# Design review: a minibinder against a GGDEF domain-containing protein

The target is a GGDEF domain-containing protein from Tissierellia bacterium.

Target sequence: MGNFLNRELIRIIKKQNAKISKLQKRMSLDFGTGVLNKEQGFIRLKKEMKICKKKKVPMSIAFVDVDSLKKINDNYGHCEGDRALNIIATIMGRNIRKDDFVFRYGGDEFIVVFRNSNIEEAKEIWDRVVDRINEVNFKRKLPYMISVSAGFAGYKENTSIRDLIEYADKNMYKNKMFKYYKYA

Starting binder sequence: MTDLEEAKELKEELKKKKRDHKIAWLASIELNVSDKQKLQYKSLFKQVEFLYKIVVNLYNKLKN

Predicted starting complex, target first:
């Protein structure tokens, strides 16, 4: 009798948990980091690219990768890896402009969209994000250092969203590999 | 898998989900999302919080 009731409660909890997960997928934010999810990020980026084409205004993106997340997870556990992601995502969201936006592209990857900005202007804004990351590291609030690698790409007319992202990703990868060899 | 083991797994899963949903709800207050969406984030968090409380009680009952 008691075992049947406990098993039924487990079944109900699992069912409601799955329902919540399904509703979660319809929402616009990534629940672990609070930035836009990938789907909403693409929708907004496509809209911005159309504005840039129509109004001939600049836009830039940064492809961002969290450095050494696997090492953080291995040394401190996945909860600390998630904490590192959340801290970095929060810094990005709070230190870009009101009309700029960030979305989670992958597990440790983000895209920042800088509206009405060429690459040099976007890098200036991004420097504020880097400064805040360095401030967190300097204050030793975490048992590990946090770091990101970023690559930039400017909007060019008739460039697909895929090509724009791929170019920024390539630039990010080059910068990431430069860091690796510098500290080897 | 025993009921105790299943309850423990659910407890850990819902603990993480509760944290994640709180993050999303608080972020929705700062972001340019509709008031309807802000309420939806709050509602989802409250639902996860409730399920987490239920599974904690179940886990403690089964453990004893």
């Amino acid at each position: 009798m008691g075992n049947f009731l406990n098993r039924e409660l487990i079944r109900i909890i699992k069912k409601q948990n799955a329902k919540i997960s399904k509703l979660q997928k319809r929402m616009s934010l990534d629940f672990g980091t609070g930035v836009l999810n990938k789907e909403q990020g693409f929708i907004r980026l496509k809209k911005e690219m159309k504005i840039c084409k129509k109004k001939k205004v600049p836009m830039s993106i940064a492809f961002v990768d969290v450095d050494s997340l696997k090492k953080i997870n291995d040394n401190y556990g996945h909860c600390e890896g998630d904490r590192a992601l959340n801290i970095i995502a929060t810094i990005m969201g709070r230190n870009i402009r009101k009309d700029d936006f960030v979305f989670r592209y992958g597990g440790d990857e983000f895209i920042v969209v800088f509206r009405n900005s060429n690459i040099e202007e976007a890098k200036e804004i991004w420097d504020r994000v880097v400064d805040r990351i360095n401030e967190v590291n300097f204050k030793r609030k975490l048992p590990y250092m946090i770091s990101v690698s970023a690559g930039f790409a400017g909007y060019k007319e008739n460039t697909s969203i895929r090509d724009l992202i791929e170019y920024a990703d390539k630039n990010m990868y080059k910068n990431k590999m430069f860091k690796y060899y510098k500290y080897a | 898998m025993t009921d105790l083991e299943e309850a423990k797994e659910l407890k850990e899963e819902l603990k993480k989900k509760k944290r994640d949903h709180k993050i999303a709800w608080l972020a929705s207050i700062e972001l340019n999302v509709s008031d309807k969406q802000k309420l939806q984030y709050k509602s989802l968090f409250k639902q996860v919080e409730f399920l987490y409380k239920i599974v904690v009680n179940l886990y403690n009952k089964l453990k004893n």

All structures and outcomes are computed rather than measured, so every statement about binding is a prediction from a modelled interface.

## Round 1: p.Asp20Leu and p.Gln40Leu

Once these replacements are made, the predicted interaction is undermined. Leu20, in the binder's first helix, keeps aspartate's contact with target Phe31 but loses Gly32. Leu40, in the second helix, meets target Met27 just as glutamine does. The added hydrophobicity finds no new partner, and binder Lys16 loses its salt bridge to target Asp82. The starting sequence remains the working design.

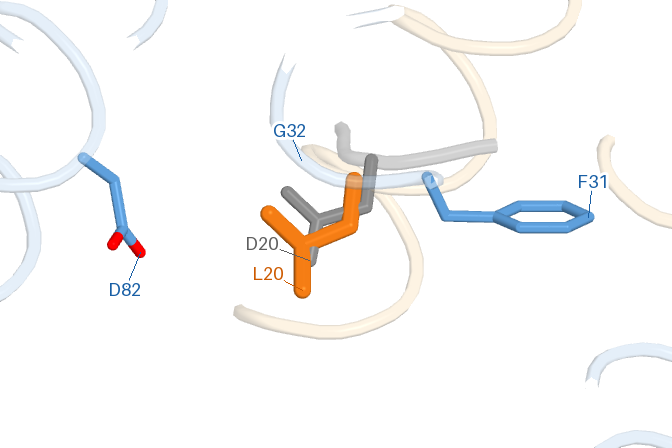
p.Asp20Leu near target Phe31, Gly32 and Asp82, with the old side chain gray, the new one orange and target residues blue. Dashes in these pictures mark polar contacts in a single prediction; the description keeps to bonds found in a majority of the models.

## Round 2: p.Asp20Gln and p.Leu62Asn

This pair yields a binder predicted to grip about as firmly as the working design. Gln20 still lies against target Phe31 and Gly32, while Asn62 trades leucine's packing against target Asn6 for a hydrogen bond. Both sites appear to tolerate a neutral amide, but neither replacement is kept.

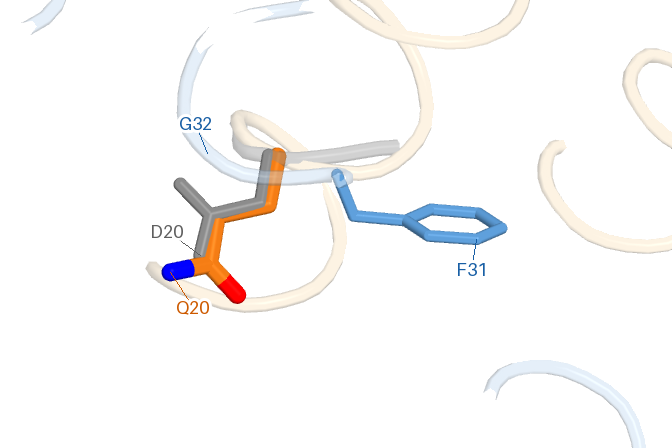
p.Asp20Gln beside target Phe31 and Gly32.

## Round 3: p.Asp20Pro and p.Leu58Arg

These replacements make the binder far worse in the prediction, and it cannot be placed reliably on the target. Proline may disrupt the first helix, while arginine brings charge to where Leu58 meets target Asn6, Leu9 and Ile10. Either could be responsible, and both are dropped.

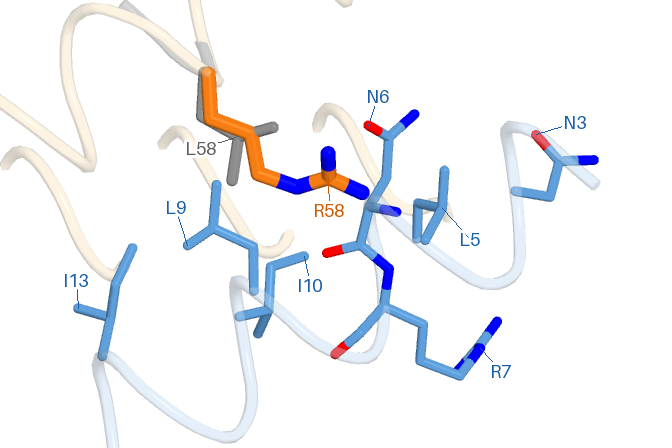
p.Leu58Arg laid onto the earlier pose, near target Asn6, Leu9, Ile10 and Ile13.

## Round 4: p.Val33Phe and p.Leu44Phe

In the model, this variant performs worse than the working design. In the binder's loop, Val33 only grazes target Ser28, whereas Phe33 rests against Leu29, a residue that binder Leu31 stops contacting. Phe44 retains target Leu23 and Met27 but loses Phe31, and binder Tyr41 loses its hydrogen bond to the side chain of target Ser28. The rings may displace their neighbours, and the pair is set aside.

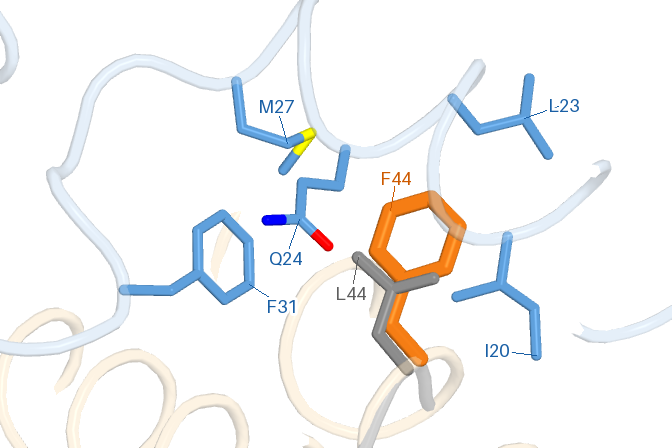
p.Leu44Phe among target Ile20, Leu23, Gln24, Met27 and Phe31.

## Round 5: p.Leu44Phe and p.Leu51Phe

If both replacements are applied to the second helix, predicted binding goes down. Phe44 adds target Ile20 and Gln24 but again loses Phe31. Phe51 keeps target Gln16 and exchanges Asn17 for Ile13 and Ile20. Further along, binder Leu58 loses target Leu9, suggesting that the extra bulk disturbs the helix's fit. Both leucines stay.

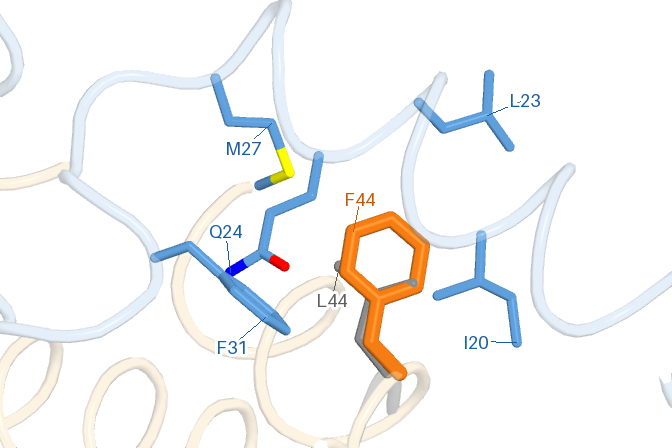
p.Leu44Phe with target Ile20, Leu23, Gln24, Met27 and Phe31.

## Round 6: p.Glu30Val and p.Leu44Arg

With these replacements, the modelled interaction is severely undermined. Val30 cannot form glutamate's salt bridge to target Arg94 and finds no lasting partner. Arg44 keeps target Leu23 but loses Met27 and Phe31, a greasy patch likely ill suited to a charge. Neither is carried forward.

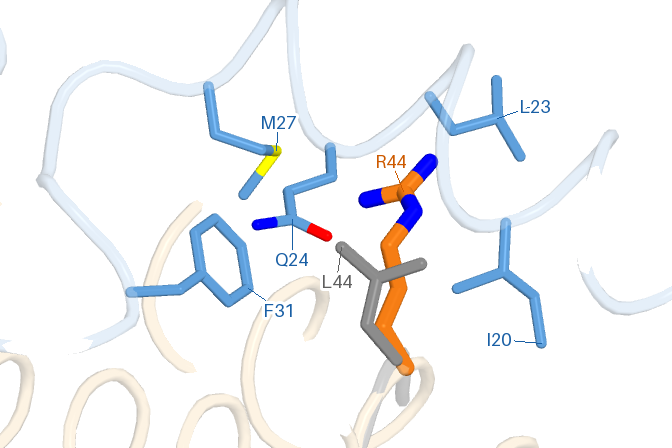
p.Leu44Arg near target Leu23, Met27 and Phe31.

## Round 7: p.Arg19Lys and p.Gln47Tyr

The resulting binder is expected to grip less firmly than the working design. Position 19 stays peripheral, only brushing target Asp82 and Arg83. Tyr47 keeps target Ile20 and adds packing and a hydrogen bond with Gln16. Losses elsewhere, including binder Ile54 against target Ile13, may outweigh that gain. The pair is dropped.

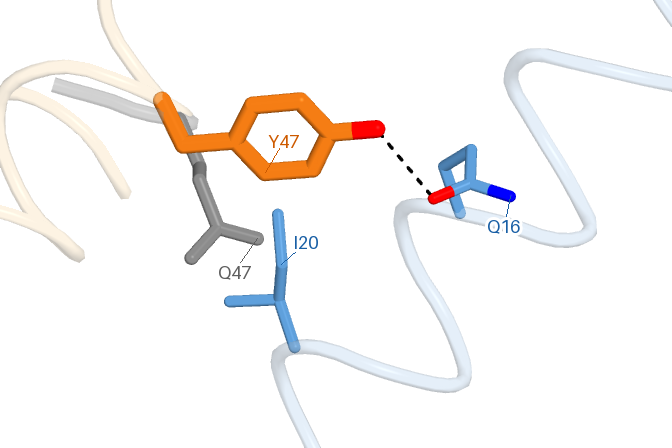
p.Gln47Tyr beside target Gln16 and Ile20.

## Round 8: p.Ser28Leu and p.Val48Ile

These replacements make the binder worse at engaging the target, as predicted. Ser28 scarcely reaches target Leu29, whereas Leu28 meets the acidic Glu39, an unpromising partner for a hydrocarbon. Ile48 contacts target Ile20 as valine does. Binder Leu44 shifts from target Phe31 toward Ile20 and Gln24, and binder Tyr41 loses its bond to the target Ser28 side chain. Neither replacement stays.

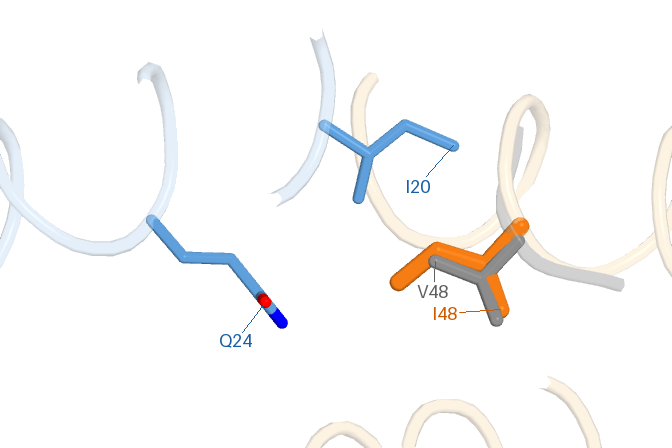
p.Val48Ile near target Ile20 and Gln24, with the old binder laid onto the new pose.

## Round 9: p.Leu31Met and p.Val55Ile

This variant is computed to perform better than the working design. Met31 retains target Leu29, and Ile55 retains target Ile13. Flexible methionine or isoleucine's extra carbon may fit these hydrophobic partners more snugly, though the contacts do not settle it. Binder Leu44 loses target Phe31 here too, so that contact appears dispensable. Both replacements enter the working design.

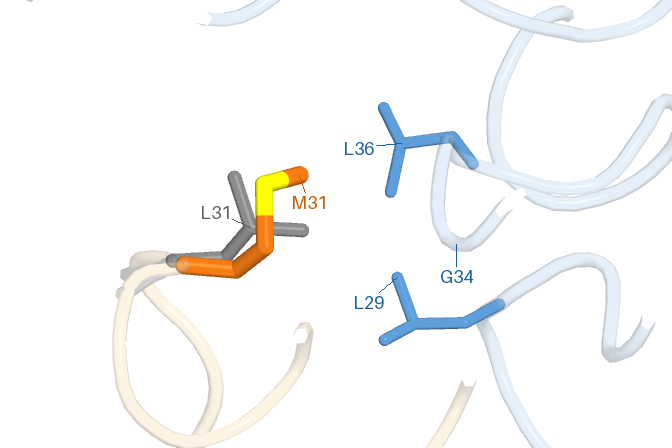
p.Leu31Met near target Leu29, Gly34 and Leu36.

## Round 10: p.Ala27Glu and p.Val33Ile

If this pair is applied, predicted binding falls sharply. Glu27 keeps alanine's contact with target Gly34 and adds a salt bridge to Arg94. Ile33 loses valine's faint contact with target Ser28 and Leu29, and binder Gln37 loses its hydrogen bond to target Ser28. These changes do not readily explain so large a fall. Both are discarded.

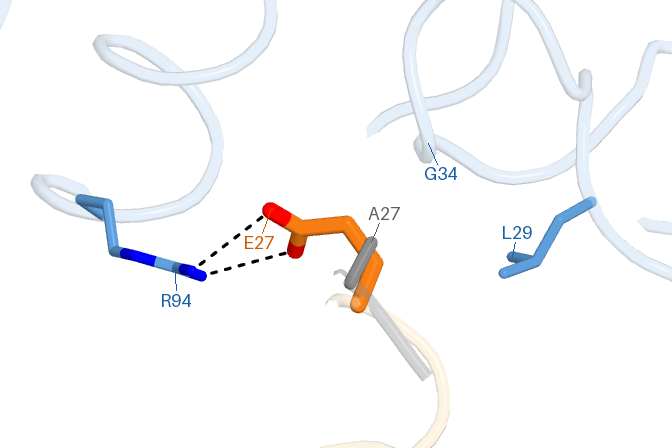
p.Ala27Glu near target Leu29, Gly34 and Arg94.

## Round 11: p.Lys17Leu and p.Leu44Phe

Once these are made, the predicted interaction is greatly weakened, and the binder docks differently. Leu17 cannot make lysine's hydrogen bonds to target Asn17 and Ser21, and instead meets Ile12 and Gln16. Phe44 leaves target Leu23 and Met27 for Asn6, Leu9, Ile10 and Ile13. Lys17 may help hold the helices in register, though its effect is not isolated. The working design stands.

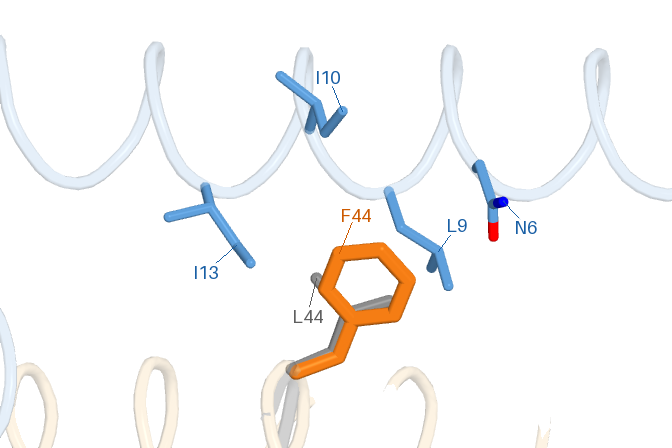
p.Leu44Phe near target Asn6, Leu9, Ile10 and Ile13, with the old binder laid onto the new pose.

## Round 12: p.Ile23Lys and p.Met31Lys

The two lysines yield a binder expected to hold less firmly, again in a different pose. Ile23 lies against target Gly32 and Thr33, and Met31 against Leu29, but neither lysine makes a lasting contact. Charged side chains probably favor solvent over these uncharged surfaces. Neither is retained.

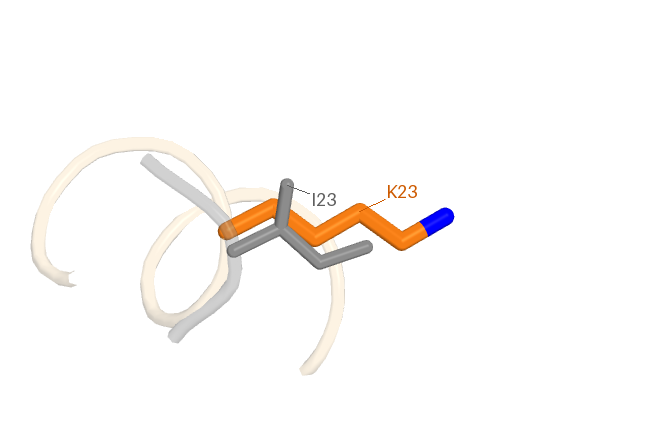
p.Ile23Lys with the old binder laid onto the new pose and no target residue close enough to draw.

## Round 13: p.Glu30Lys and p.Leu58Trp

These replacements leave predicted binding about the same. Lys30 turns the salt bridge with target Arg94 into a close pairing of like charges. Trp58 keeps target Asn6, Leu9 and Ile10 and adds a hydrogen bond to Asn6. A gain may offset a loss, or both may matter little. The pair is not adopted.

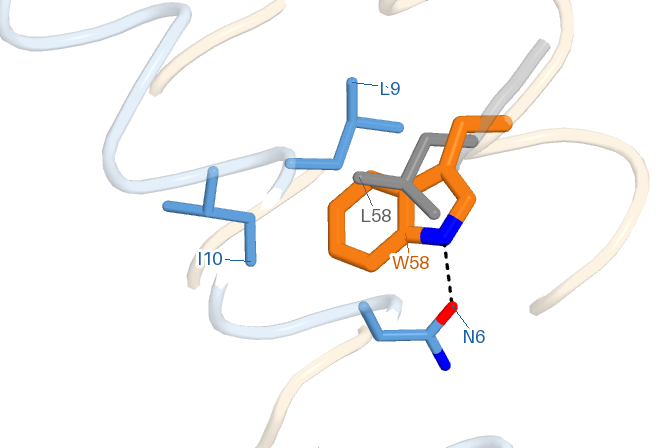
p.Leu58Trp against target Asn6, Leu9 and Ile10.

## Round 14: p.Ala27Val and p.Val33Phe

Against the target, this variant is predicted to outperform the working design. The pose shifts, taking position 27 from target Gly34 to Phe42, Ile43 and Lys46. Phe33 meets target Glu39 and Phe42, where valine only skims Ser28 and Leu29. Binder Asp20 leaves target Phe31 and Gly32 for a salt bridge with Lys47, while binder Lys16 loses its bridge to target Asp82.

The new hydrophobic seat plausibly explains the gain. Phe33 also appears in the weaker round 4 variant, so it cannot be credited alone. Both replacements are carried forward.

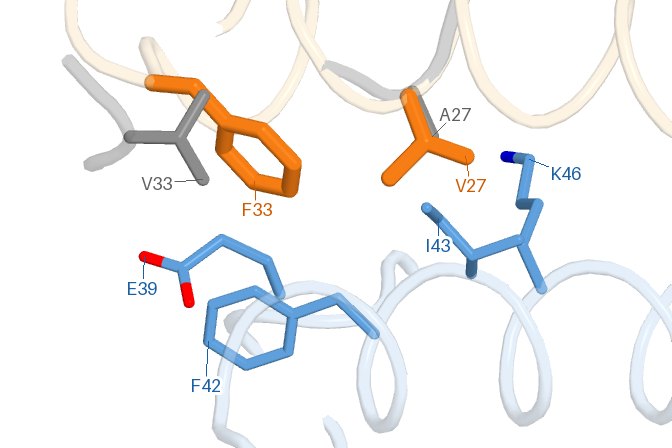
p.Ala27Val and p.Val33Phe near target Glu39, Phe42, Ile43 and Lys46, with the old binder laid onto the new pose.

## Round 15: p.Ile23Asn and p.Val27Phe

If these are applied, predicted binding drops steeply. Ile23 rests against target Lys46, Lys47 and Lys50, whereas Asn23 only brushes Asn86. Phe27 leaves valine's seat on target Phe42, Ile43 and Lys46 for Leu29 and Gly34, and binder Asp20 loses its salt bridge. The ring may be too large for that seat, or asparagine too polar for the lysines' hydrocarbon stems. Both are rejected.

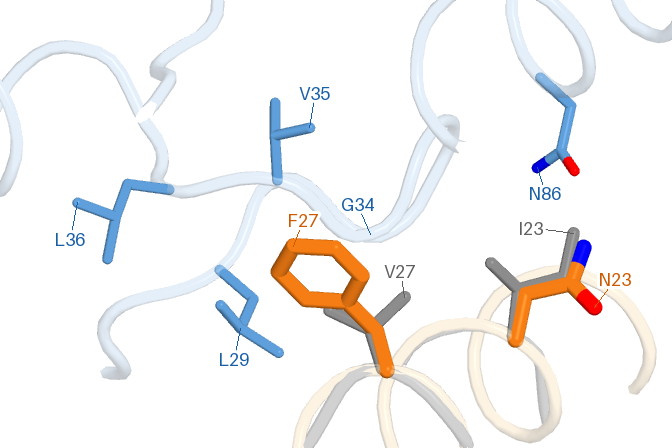
p.Val27Phe and p.Ile23Asn near target Leu29, Gly34 and Asn86, with the old binder laid onto the new pose.

## The final design

The best design comes from round 14 and carries p.Ala27Val, p.Leu31Met, p.Val33Phe and p.Val55Ile. It is predicted to bind far better than the start, with a confidently modelled interface.

Final binder sequence: MTDLEEAKELKEELKKKKRDHKIAWLVSIEMNFSDKQKLQYKSLFKQVEFLYKIIVNLYNKLKN

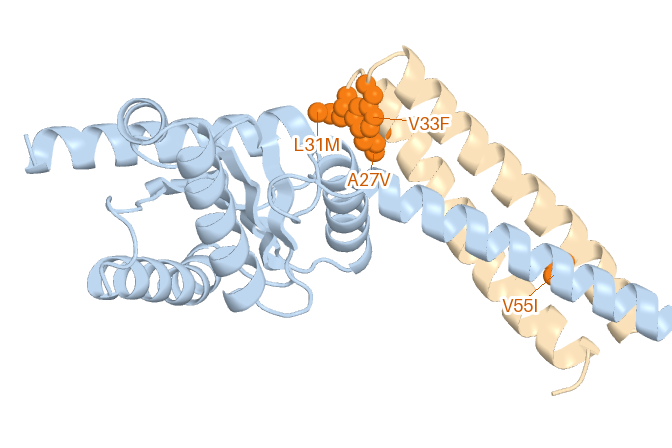
The final complex, with the target pale blue, the binder pale orange and side chains that differ from the start as orange spheres.

## What this target wants

The predictions favor hydrophobic side chains on two target surfaces. Along one, binder Leu58, Ile54, Ile55, Leu51, Val48 and Leu44 cover target Leu9, Ile10, Ile13, Ile20 and Met27. On the other, compact Val27, flexible Met31 and aromatic Phe33 gather around target Phe42, while binder Tyr41 spans target Met27 and Ile43, and binder Ile23 lies against the lysines.

Polar partners complete the modelled fit. Binder Asp3, Glu6, Asp20 and Glu30 pair with target Arg7, Lys14, Lys47 and Lys46 respectively, and binder Lys17 hydrogen-bonds to target Asn17 and Ser21.

Because the replacements come in pairs, the cautions are inferences. The predictions favor keeping leucine at binder position 44, where every phenylalanine or arginine variant fares worse. They also favor avoiding proline within the first helix, polar residues at 23, lysine at 31, arginine at 58, and glutamate or a large ring at 27. An added hydrogen bond or salt bridge does not ensure better predicted binding, so each replacement is best judged by the whole pose.